Mutations in a minibinder against a GNAT family N-acetyltransferase from Pseudomonadota

Target sequence: MTQAAFQLRAATGADLSAIAALSQLVWLHTYTPEGINADVADYVLQEFTTANTRQRFEDPNQHYLLAEADGKLIGYLLLQLNAACEADAGCSAEIARLYVIPQFAGKGAGRALLSKARRFLQSRGHHALWLTVYAGNQAAIGFYRHCGFTHTGDTFFQLGEQQHANLILQWRF

Starting binder sequence: MSIVIRFDARDPRDRELFREVLDALREYAARNARRSGIERVLIFRKPDEIILAIQFRNSAEALRELRRLLDRFNVVLELR

All structures and binding outcomes described here were predicted by computation, and none was measured.

Round 1. A53->G, in the binder's third strand, made a poorer predicted binder than the starting template. Both residues only grazed target E86, but the salt bridges from binder R6 and R80 to E86 were lost, while binder Q55 gained a hydrogen bond to it. Glycine may have loosened the sheet presenting these side chains.

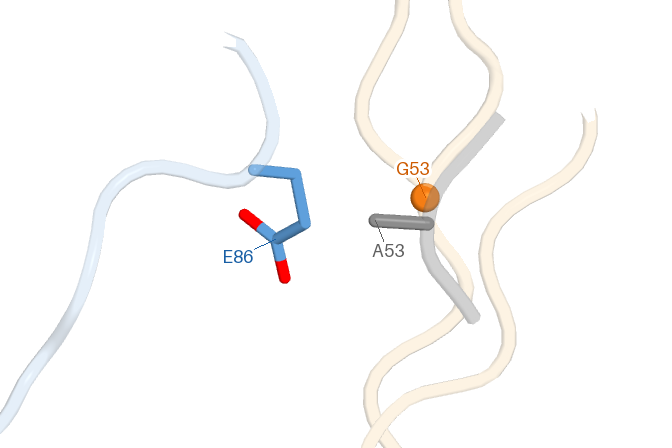
A53->G beside target E86, with the old side chain in gray, the new one in orange and target residues in blue. The close-ups each come from a single predicted structure, whose polar contacts are dashed; the text follows the consensus of the predictions, so the two can differ.

Round 2. With A29->V, in the first helix, computed binding went up. Valine rested against target F157 as alanine had, and binder F44 gained contact with target T152. A slightly larger nonpolar group plausibly fitted the aromatic surface better. V29 entered the template.

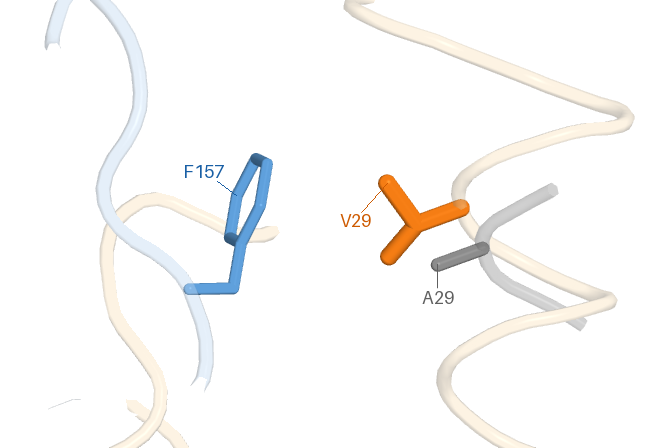
A29->V beside target F157.

Round 3. R6->K in the first strand and R40->E in the second were together predicted to be severely damaging. R6 had only brushed target E86, whereas R40 had formed a salt bridge with target E94 and lain against Q158. The mutant could not be placed reliably on the target. Repulsion between E40 and E94 was a plausible cause, although neither mutation was tested alone.

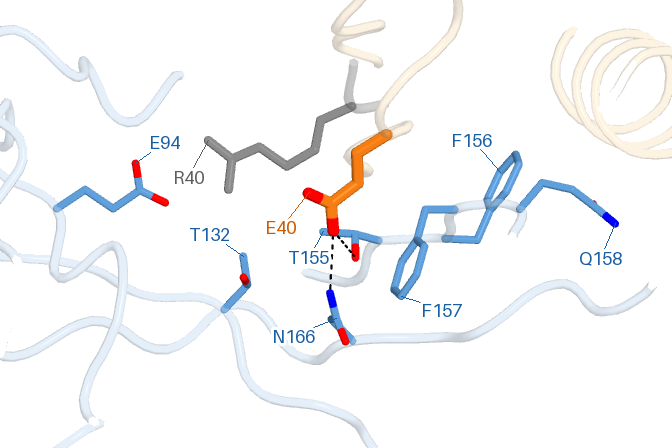
R40->E with nearby target residues, including E94 and Q158.

Round 4. A33->G, in the loop after the first helix, lowered computed binding. Neither residue made a persistent contact with the target, so the contacts did not explain the decline.

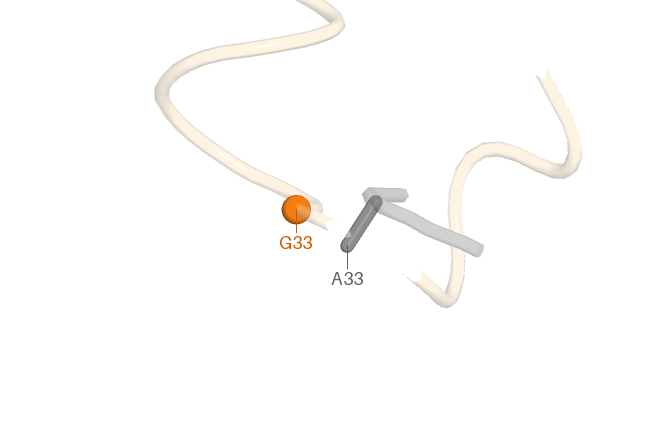
A33->G, with no target residue close enough to be drawn.

Round 5. I43->H, in the second strand, was predicted to be highly advantageous. The backbone pairing with target D154 persisted, but the side chain moved from target F156 onto D154, where a polar ring probably suited the acidic surface. Binder R26 gained hydrogen bonds to target Q163, and binder S2 gained one to E86. Binder L22 left target F156, and binder V29 and I38 left F157. H43 was carried forward.

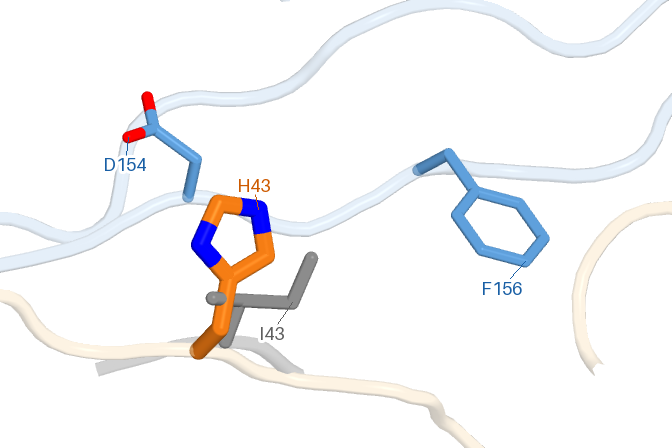
I43->H beside target D154 and F156.

Round 6. Computed binding fell sharply with R34->L, in the loop after the first helix. Arginine had marginal contact with target Y43, and leucine with target L159. The hydrogen bonds from binder R26 to target Q163 and binder S2 to target E86 disappeared, suggesting an indirect effect on how the binder sat.

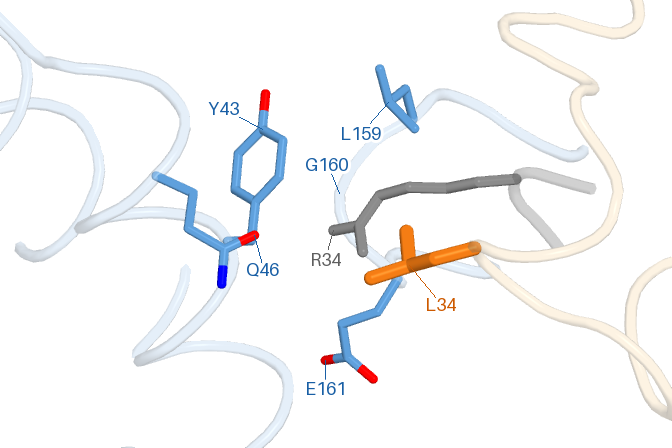
R34->L near target Y43, Q46, L159, G160 and E161.

Round 7. A30->D, in the first helix, gave a much poorer predicted binder. Alanine had lightly touched target Q158 and Q163, while aspartate held no lasting contact. Binder R26 lost its bonds to Q163, and binder L22, V29 and I38 returned to their earlier contacts with target F156 and F157. A larger, charged group may have shifted the helix.

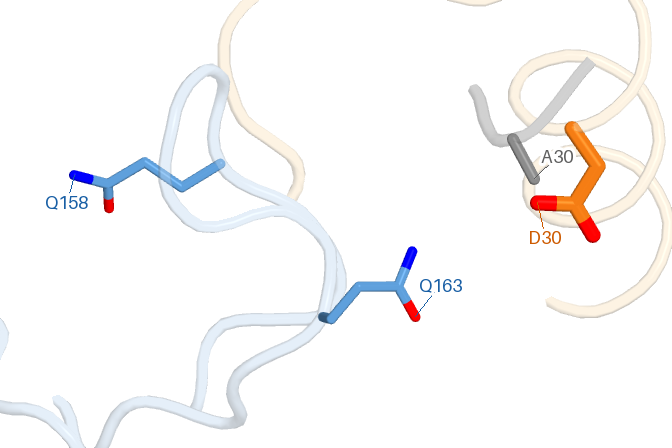
A30->D near target Q158 and Q163.

Round 8. V29->H was predicted to be very damaging. In the current template, this helical valine lay against target F156 and Q158. Histidine met F157 instead, and binder R26 again lost target Q163. Together with round 2, this suggested that the position favored a compact hydrophobic side chain over a larger polar ring.

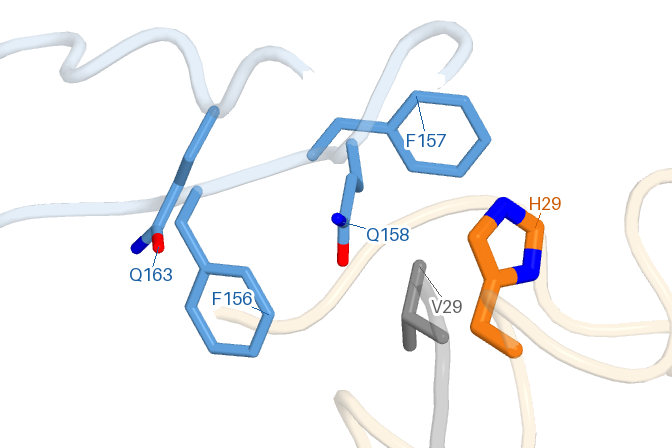
V29->H among target F156, F157, Q158 and Q163.

Round 9. After H43->V, computed binding went down steeply. Valine preserved the backbone pairing with target D154 but gave up the side-chain contact, and binder R40 lost touch with target W130. A short aliphatic group apparently could not replace the ring along the aspartate.

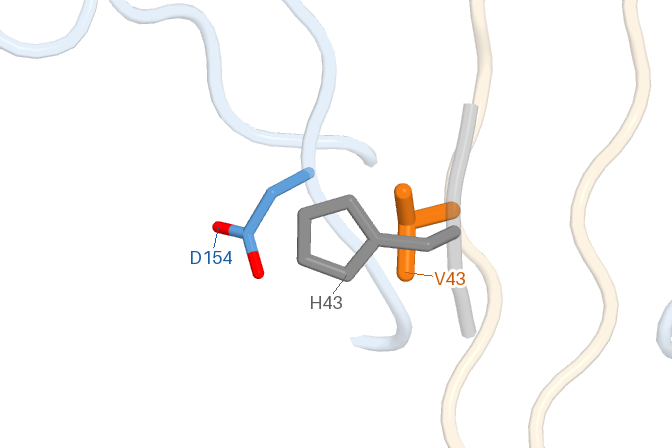
H43->V beside target D154.

Round 10. Combining S2->R in the first strand with V41->S in the second produced a far poorer predicted binder. R2 exchanged serine's hydrogen bond to target E86 for a salt bridge, and also bonded to the backbone of target A84. S41 retained valine's backbone bond to target T155 and its contact with F156. Serine may have been too small and polar for that aromatic neighbor, but the two effects could not be separated.

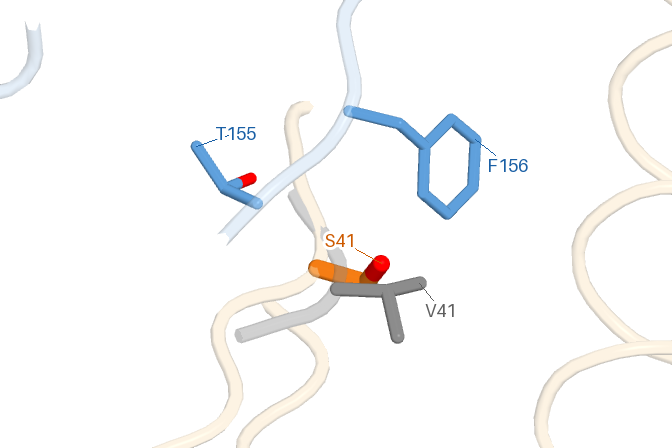
V41->S beside target T155 and F156.

Round 11. F44->W and R45->Y, adjacent in the second strand, were jointly predicted to be advantageous. Tryptophan kept phenylalanine's contacts with target C85, A87 and I168 and added E86 and T152. Where R45 had only skimmed target T152, Y45 paired with its backbone, lay over G153 and D154, and hydrogen-bonded to D154. Broader coverage and longer strand pairing probably helped, though neither mutation could be credited alone. Both joined the template.

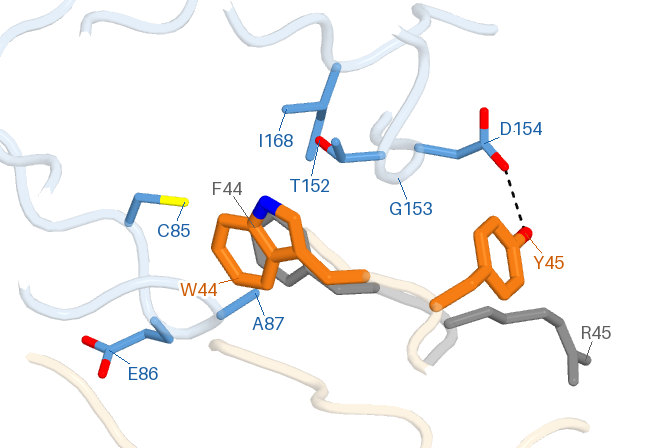
F44->W and R45->Y against target C85, E86, A87, T152, G153, D154 and I168.

Round 12. H43->K with K46->Y, both in the second strand, greatly reduced computed binding. K43 still paired with and lay against target D154, but lacked an additional hydrogen bond that H43 made to its backbone. Y46 touched target A87 as lysine had. Binder R26 lost its bonds to target Q163. A positive charge beside D154 was evidently insufficient in this combination, although either mutation could have caused the loss.

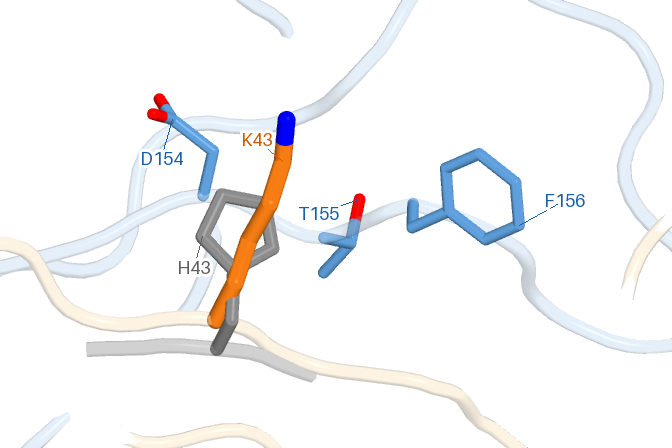
H43->K beside target D154, T155 and F156.

Round 13. H43->Y was predicted to be tolerated, leaving computed binding about level. Tyrosine maintained the backbone pairing and side-chain contact with target D154 without histidine's additional hydrogen bond. A flat, polar ring therefore seemed to matter more than that bond. The template kept H43.

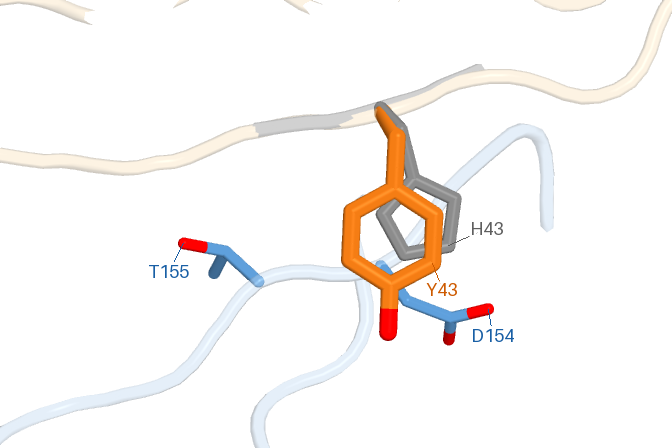
H43->Y beside target D154 and T155.

Round 14. The reversion H43->I made a poorer predicted binder. Only the backbone pairing with target D154 survived, as with valine in round 9. This supported the inference that branched aliphatic side chains suited this acidic spot less well than polar rings.

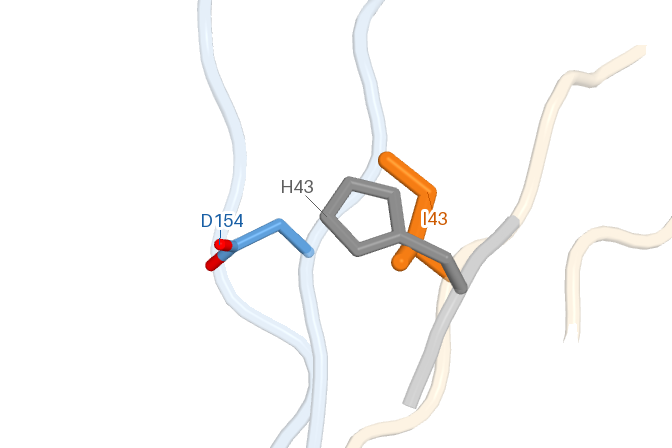
H43->I beside target D154.

Round 15. V4->I, in the first strand, left computed binding essentially unchanged. Both side chains leaned against target E86, and the extra carbon brought no new contact. V4 was retained.

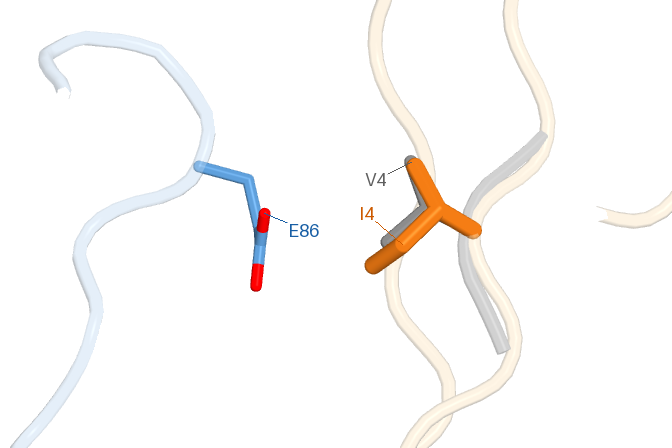
V4->I beside target E86.

Round 16. R19->E in the first helix, together with H43->I, was predicted to be strongly damaging. Neither residue at binder position 19 held a stable target contact. I43 kept only its backbone pairing with target D154, while binder R26 lost its bonds to target Q163 and binder V29 moved from target F156 to F157. The decline exceeded that for H43->I alone, so the charge reversal probably added an indirect cost.

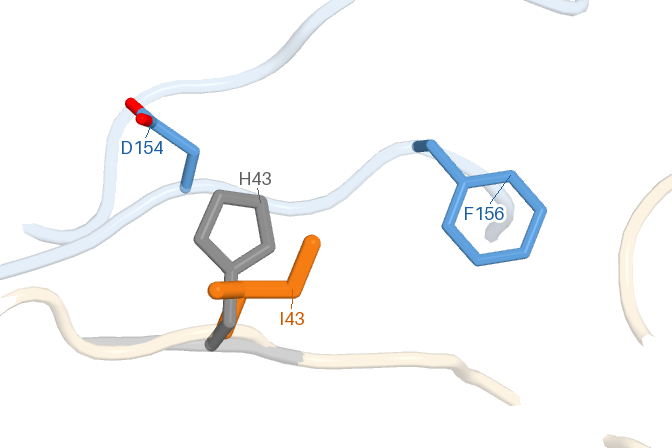
H43->I beside target D154 and F156.

Round 17. Computed binding went down with H43->I plus A62->L, the latter in the second helix. Binder position 62 had no sustained target contact with either residue, and I43 again lost the side-chain contact with target D154. The result resembled round 14, with no sign that leucine compensated.

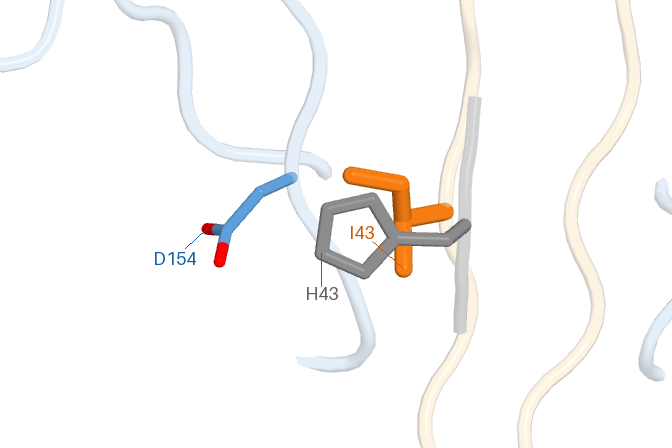
H43->I, from the pairing with A62->L, beside target D154.

The best design was the template from round 11, carrying A29->V, I43->H, F44->W and R45->Y. It was a far better predicted binder than the starting design, and its interface was modelled with confidence.

Final binder sequence: MSIVIRFDARDPRDRELFREVLDALREYVARNARRSGIERVLHWYKPDEIILAIQFRNSAEALRELRRLLDRFNVVLELR

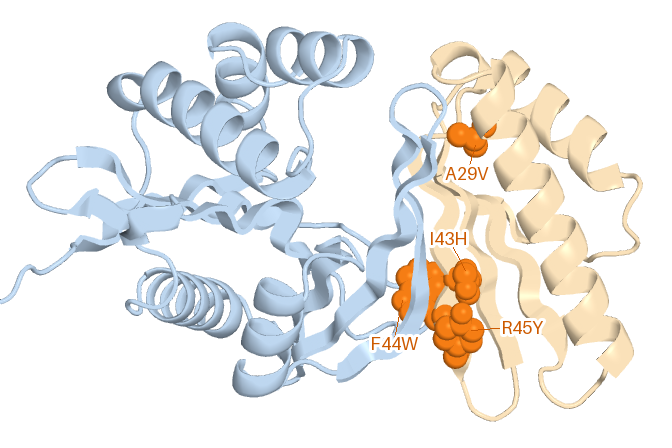
The whole final complex, with the target in pale blue, the binder in pale orange and side chains that differ from the start as orange spheres.

Overall, the predictions favored a binder strand running along target T152 to F156, with backbone hydrogen bonds from binder positions 41, 43 and 45. They favored a polar ring, histidine or tyrosine, at position 43 against target D154. They also favored the pair of W44, spanning target C85 to A87, T152 and I168, and Y45, covering G153 and D154. The best design retained binder R40 opposite target E94, V41 against F156, and the unvaried L42 against W130, T155 and I168. Binder V4, I51 and R80 surrounded target E86, with isoleucine also tolerated at position 4.

On the binder's first helix, the predictions favored valine at 29 against target F156 and Q158, alanine at 30, and an arrangement that let R26 hydrogen-bond to target Q163. They disfavored valine or isoleucine at 43, histidine at 29, aspartate at 30, leucine at 34, glycine at 33 or 53, and probably glutamate at 19. Glutamate at 40, serine at 41 and lysine at 43 were also suspect, although each was tested only alongside another mutation.